Ranking minibinder variants against a cupin protein

The target is a cupin type-2 domain-containing protein from Pseudonocardiaceae.

Target sequence: MTFRPAAEIGFSTKTTRFVAPGSVTNGEFGLFEWRMGPRQPGARPHFHKTFSESFYVLEGEITLFDGDEWVKGGEGDFLYVPPNRPHAFRNDSDADVRMLILFAPGIARENFFLEVGAAKGLSPEELETFYAKHDQYNL

Starting binder sequence: GLEELRKYLEEVAKHKLDAEIAEQIDNFIKKIANNGGKVTEDQLEDFLDFAFFFGMLKSLEQYDEVAEVIKKEYV

A model of the two together, with the target as the first chain:
């Protein structure tokens, strides 16, 4: 069992608090808090082959792609994305957004979040390898 | 002005333009408009990183070129 006081959980990247990464849940799930500023871009449409991804909105309004259409999600709204289902998100509003992102099973998704900022310097071939390494397939 | 910037960004993106890139260009233009005609360097980087990773920008050289165009008036 693991108790993680909120005061001890900080932002590990500009946008992400590592609430319970897979490393502290025995790989059973990964739970992250995601924050986005006004009109901030998010993930492009993509899918994962080996884990599900779910979104739960804590504050603000997020624009989410559910595999068929873009929808608005507000406080308390939830989206479950099974493996192989395309999804994406962005902030189309003029306010901050906070949401939880849950991955199950809990792969080492924290490594993707820590590494993606530096991927800008990669060649096209290296970038393709980087995404595949993290089980992400962009559309 | 902002209409000219939008047209510039759409021209840069024309080889890859789809509804999502158009939406993000629109979001960026609105961000500038809603912030007194300016964005921070962090906000510019967020947009340029999007543009790079979505294939709107073809190279880091183009990334820097577009950055300079925007910085001249809007940062």
């Amino acid at each position: 069992m693991t108790f993680r006081p909120a005061a001890e959980i900080g932002f590990s990247t500009k946008t992400t608090r590592f609430v319970a990464p897979g490393s502290v849940t025995n790989g059973e799930f990964g739970l992250f808090e995601w924050r986005m500023g006004p009109r901030q871009p998010g993930a492009r449409p993509h899918f994962h082959k080996t884990f599900s991804e779910s979104f739960y909105v804590l504050e603000g309004e997020i624009t989410l792609f559910d595999g068929d259409e873009w929808v608005k999600g507000g406080e308390g709204d939830f989206l479950y994305v099974p493996p192989n289902r395309p999804h994406a998100f962005r902030n189309d509003s003029d306010a901050d957004v906070r949401m939880l992102i849950l991955f199950a099973p809990g792969i080492a998704r924290e490594n993707f979040f820590l590494e993606v900022g530096a991927a800008k310097g990669l060649s096209p071939e290296e970038l393709e390898t980087f995404y595949a390494k993290h089980d992400q397939y962009n559309l | 002005g902002l209409e000219e910037l939008r047209k510039y960004l759409e021209e840069v993106a024309k080889h890859k333009l789809d509804a999502e890139i158009a939406e993000q260009i629109d979001n960026f233009i609105k961000k500038i408009a809603n912030n007194g005609g300016k964005v921070t360097e962090d906000q510019l980087e967020d947009f340029l990183d999007f543009a790079f990773f979505f294939g709107m920008l073809k190279s880091l050289e183009q990334y820097d070129e577009v950055a300079e165009v925007i910085k001249k008036e809007y940062v």

Nothing here is measured in a lab: every structure and every effect on binding is a computed prediction.

The first candidate carries the binder mutation E23Q. One would expect it to bind more tightly than the starting design. Glu23, in the binder's second helix, rests against target Arg90 but puts a negative charge near target Asp92. Gln23 touches both, so the likely benefit is removing repulsion while keeping the shape. This becomes the working design.

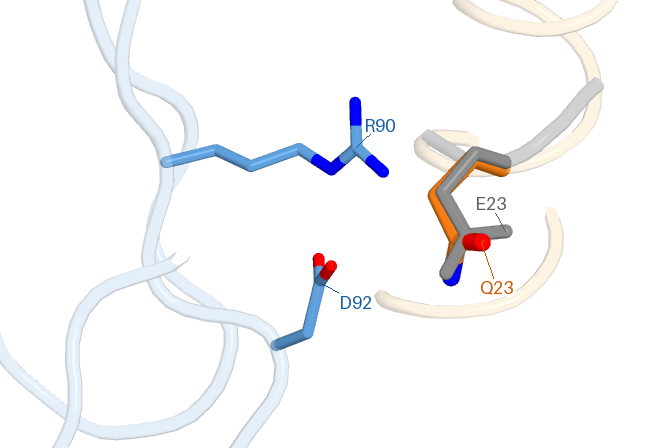
E23Q beside target Arg90 and Asp92, with the old side chain gray, the new one orange and target residues blue. Throughout, dashed lines are the polar contacts of just the one model drawn; the text goes by what most predictions agree on, which may be fewer bonds.

Taken as a pair, D46S+F53I appears to disfavor binding strongly in the prediction. In the binder's third helix, Asp46 forms a salt bridge with target Lys14 and touches Gln40. Binder Phe53 makes a backbone hydrogen bond to target Arg44 and lies against Ala119, Lys120 and Leu127. The candidate cannot be placed reliably on the target, and either mutation could be responsible. Both are dropped.

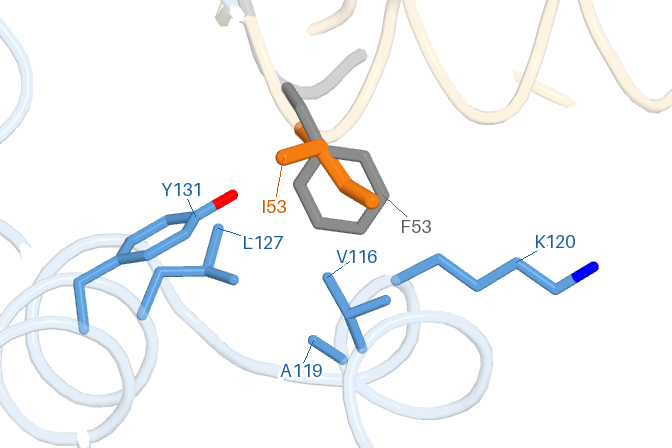
F53I with target Val116, Ala119, Lys120, Leu127 and Tyr131.

Candidate N27E+F52Q, set against the working design, shows a large loss in predicted affinity. Binder Asn27 hydrogen-bonds to target Arg39 and Asp92, while binder Phe52 leans on target Lys120. No trustworthy complex emerges after the change. A glutamate might repel Asp92, and a glutamine might cover the lysine's hydrocarbon stem poorly, but the effects cannot be separated. Neither is kept.

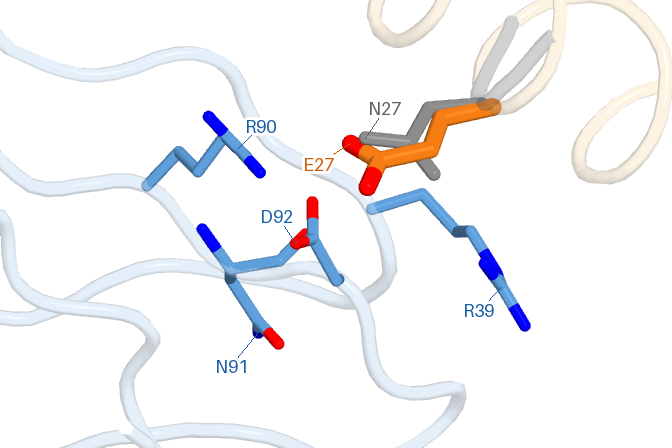
N27E overlaid on the earlier pose, with target Arg39, Arg90, Asn91 and Asp92.

Here is the call for F54S: predicted binding is sharply up. Both the old phenylalanine and the new serine touch Arg44, in a target loop. With serine, that arginine also gains a salt bridge to binder Glu20 and contact with binder Phe50. Removing the ring plausibly gives it room to settle against these partners. F54S joins the working design.

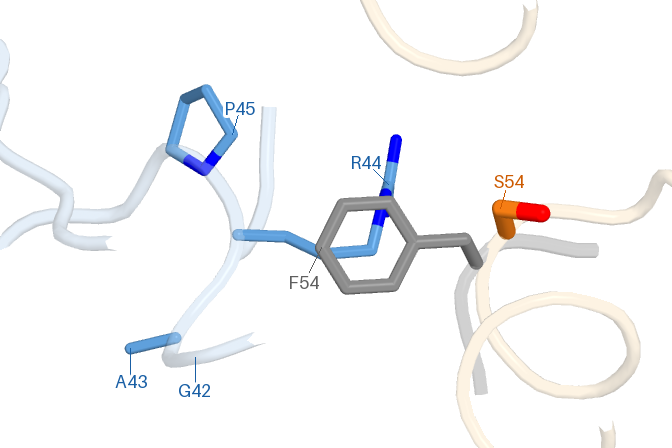
F54S with target Gly42, Ala43, Arg44 and Pro45.

Next comes F52Y, whose modelled binding is much weaker than that of the working design. Tyrosine meets target Lys120 as phenylalanine does, but the binder shifts on the target. The added hydroxyl may be awkward at a position suited to nonpolar groups, though the contact alone does not explain the loss. Phe52 stays.

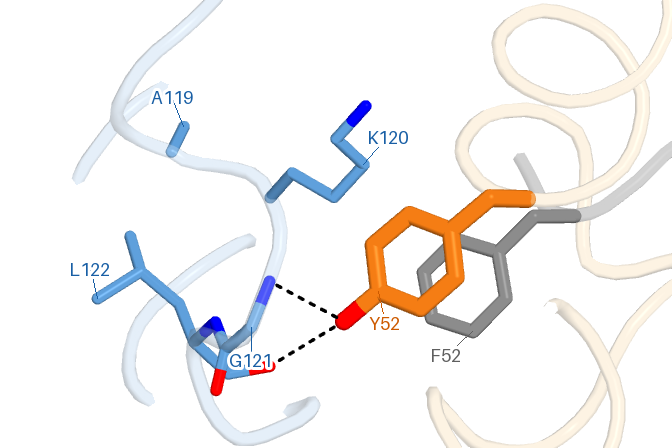
F52Y with target Ala119, Lys120, Gly121 and Leu122.

One would expect D46Q to bind far more weakly than the working design. Glutamine lacks the charge behind the aspartate's salt bridge to target Lys14, and the candidate has no dependable binding position. It seems to surrender that interaction without supplying a substitute, and it is discarded.

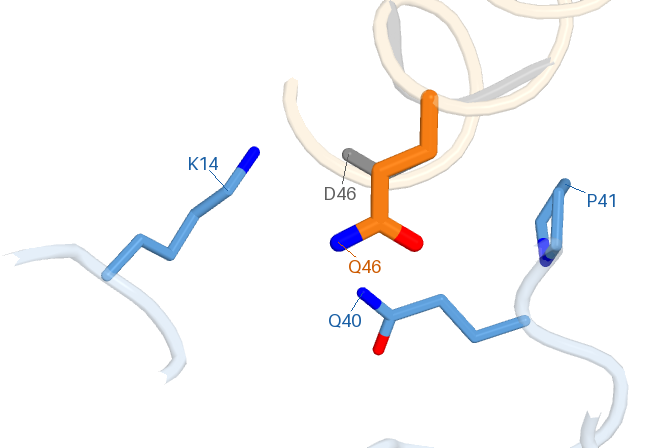
D46Q overlaid on the earlier pose, with target Lys14, Gln40 and Pro41.

Taken on its own, F50W appears binding-neutral in the prediction. Binder Phe50 touches target Pro41 and Arg44, whereas tryptophan keeps only the proline. Binder Glu20 and Glu45 lose their salt bridges to target Arg44 and Lys120, and binder Ser54 leaves Arg44. In apparent compensation, the binder gains hydrogen bonds from Phe53, through backbone, to Arg44 and from Tyr63 to Lys120, while Glu20 touches target Pro45. The working design keeps Phe50.

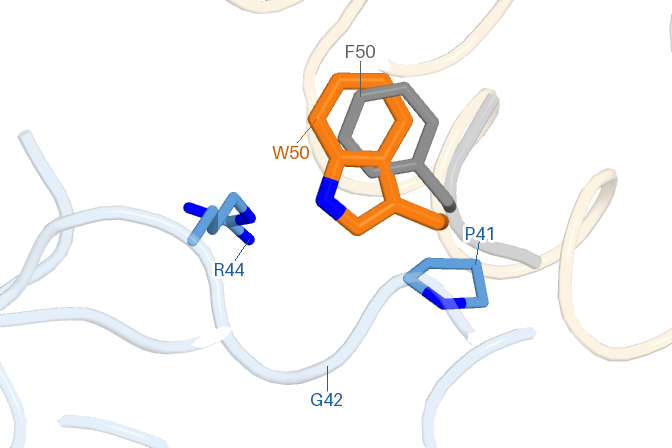
F50W with target Pro41, Gly42 and Arg44.

For candidate F50M, the computed result is a large loss in affinity. Methionine also holds target Pro41 and loses Arg44, while binder Glu20 picks up target Trp70. Since tryptophan loses the same arginine contact without penalty, a better inference is that this site prefers an aromatic face, a common partner for proline. F50M is set aside.

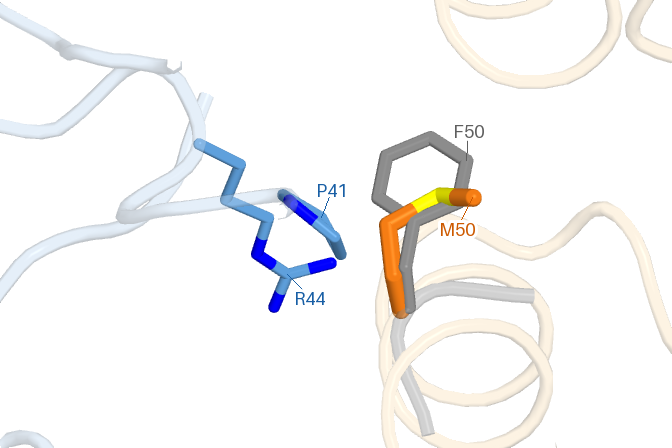
F50M with target Pro41 and Arg44.

The call for Q23R+N34H is that predicted binding stays about flat. Binder Arg23 still touches target Arg90, now with like charges close together, and no longer meets Asp92. Binder His34 touches target Asp94 without the hydrogen bond that Asn34 makes. The salt bridge from binder Glu45 to target Lys120 also goes. The contacts do not explain why this costs so little, and neither mutation is adopted.

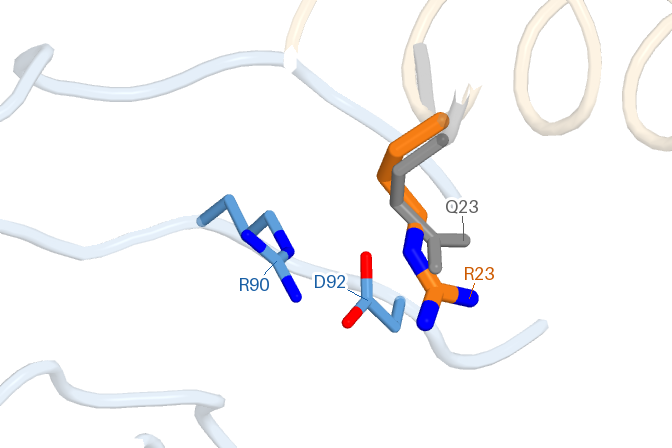
Q23R with target Arg90 and Asp92.

With K31M+D46W, modelled binding is stronger than that of the working design. Binder Met31 lies against target Arg39 as lysine does, but without a positive charge. Binder Trp46 gives up the salt bridge to target Lys14, keeps Gln40 and adds Gly37. A broad ring on this loop may replace the lost bridge in a way glutamine cannot, although neither mutation is tested alone. Both enter the working design.

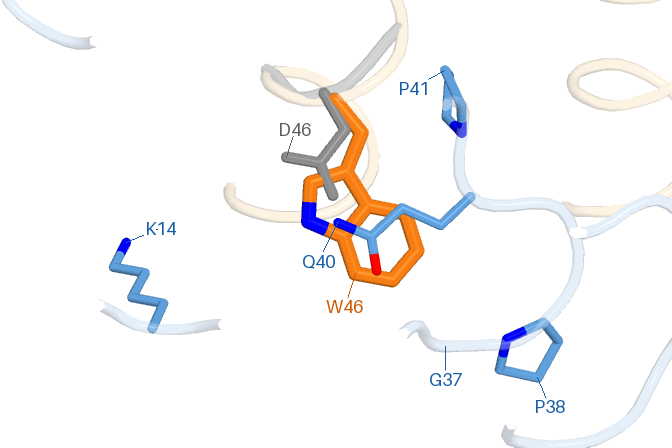
D46W with target Lys14, Gly37, Pro38, Gln40 and Pro41.

One would expect K30E to bind about as tightly as the working design. Binder Lys30 sits against target Arg39 despite their like charges. Glutamate keeps the contact and removes the repulsion but forms no salt bridge, suggesting that charge matters little here. Lys30 remains.

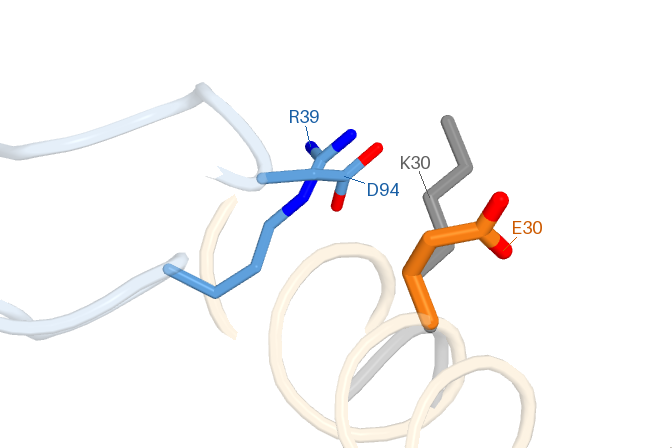
K30E with target Arg39 and Asp94.

By itself, E20K is predicted to disfavor binding strongly. Binder Glu20 rests against target Arg44 and pairs with its charge. Lysine would turn that attraction into repulsion, which is a reasonable explanation, though there is no reliable structure of the complex to check it against. Glu20 is retained.

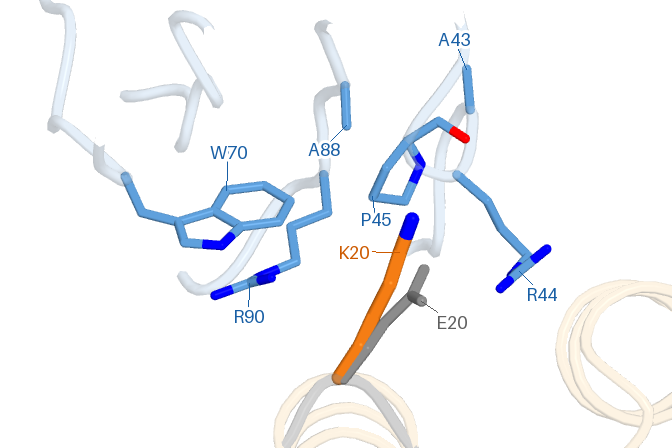
E20K overlaid on the earlier pose, with target Ala43, Arg44, Pro45, Trp70, Ala88 and Arg90.

Candidate S54Q gives a loss in computed affinity. Glutamine touches target Arg44 as serine does, but the arginine parts from binder Glu20 and Phe50, and Glu20 meets target Pro45 instead. This undoes the contacts gained with F54S and supports the idea that position 54 should be small. The working design is unchanged.

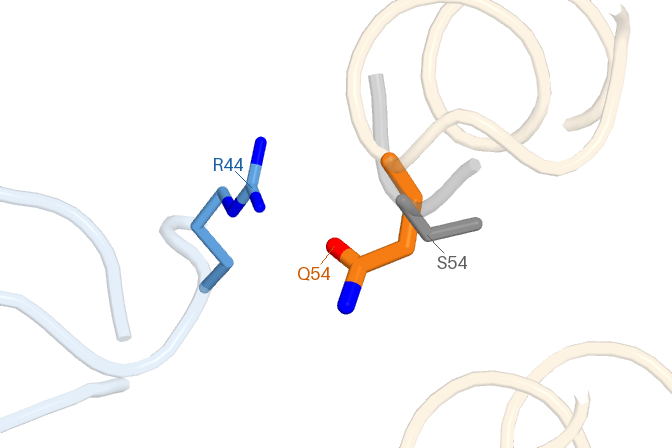
S54Q with target Arg44.

For S54D, the call is that predicted binding is down. Aspartate replaces serine's simple contact with a salt bridge and a backbone hydrogen bond to target Arg44. However, the arginine again loses its bridge to binder Glu20 and its contact with Phe50, and now lies near the positive binder Lys16. Glu20 pairs with target Arg90 instead, and binder Leu60 reaches target Gly121. The new interactions seem worth less than those they displace, so Ser54 stays.

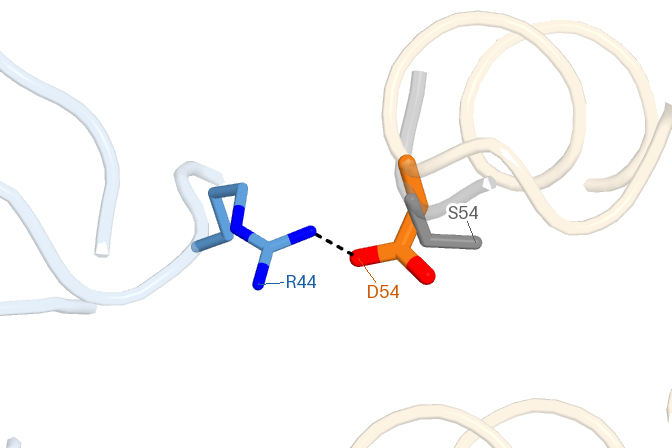
S54D with target Arg44.

Turning to F52I, modelled binding is on par with that of the working design. Isoleucine preserves the contact with target Lys120, while binder Phe53 and Leu60 gain target Val116 and Gly121, respectively. A nonpolar side chain apparently suffices here without a ring. With no clear gain, Phe52 is kept.

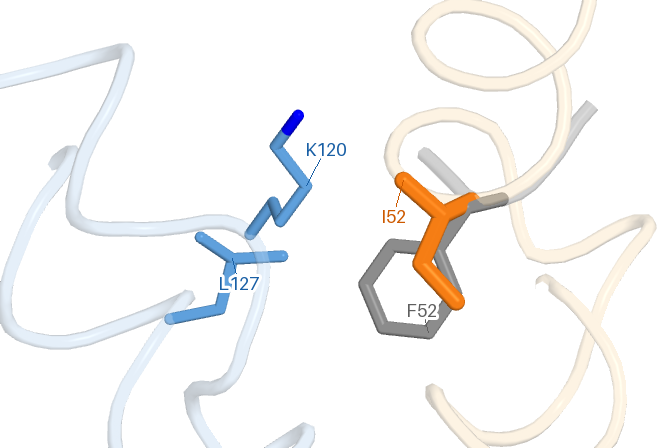
F52I with target Lys120 and Leu127.

One would expect M31W to bind more weakly than the working design. Methionine touches target Arg39, and tryptophan extends that to Pro38 and Asp94. Binder Asp18 gains a salt bridge to target Arg44, binder Tyr63 hydrogen-bonds to target Lys120, and the charge of binder Lys30 is no longer near Arg39. These changes look helpful and leave the loss unexplained. Met31 stays.

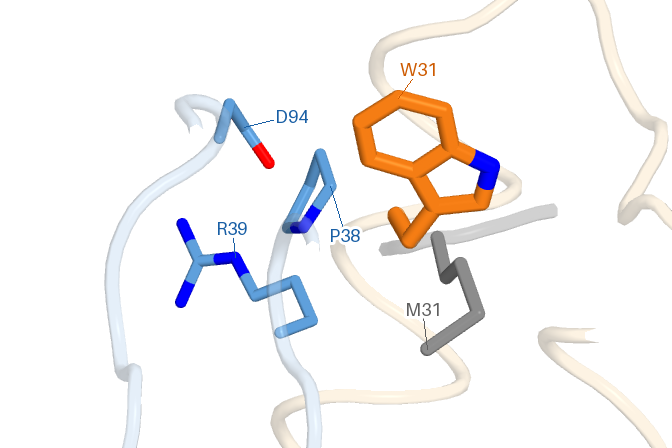
M31W with target Pro38, Arg39 and Asp94.

Taken alone, D49W appears to disfavor binding heavily in the prediction. Binder Asp49 forms a salt bridge with target Lys120. Tryptophan touches that lysine and target Gly117, but the charge pairing disappears, as does the lysine's contact with binder Phe53. Bulk seems a poor substitute for charge here, and the mutation is dropped.

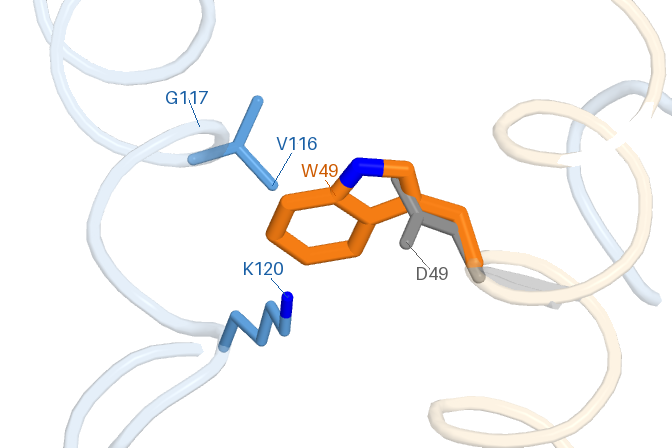
D49W with target Val116, Gly117 and Lys120.

The best design overall is E23Q+K31M+D46W+F54S, predicted to bind far better than the start and modelled with a confident interface.

Final binder sequence: GLEELRKYLEEVAKHKLDAEIAQQIDNFIKMIANNGGKVTEDQLEWFLDFAFFSGMLKSLEQYDEVAEVIKKEYV

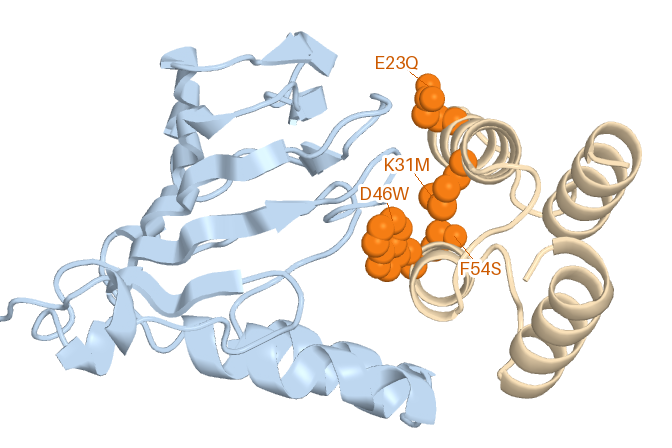
The final complex, with the target pale blue, the binder pale orange and side chains that differ from the start as orange spheres.

The predictions favor a binder whose second and third helices meet the target's loop from Gly37 to Arg44 and its helical Lys120. Around target Arg44 and Pro41, they favor an acidic Glu20, an aromatic residue at 50 and a small Ser54. Around target Lys120, they favor an acidic Asp49 and a nonpolar residue at 52, with binder Glu45 and Phe53 alongside.

A neutral Gln23 is preferred to glutamate beside target Asp92, and the best design retains the hydrogen bonds of binder Asn27. Met31 and Trp46 are favored as a pair, while binder position 30 accepts either charge. On the binder, the changes to avoid are a positive charge at 20, tryptophan at 31 or 49, glutamine at 46, methionine at 50, tyrosine at 52, and larger side chains at 54 that separate target Arg44 from binder Glu20 and Phe50.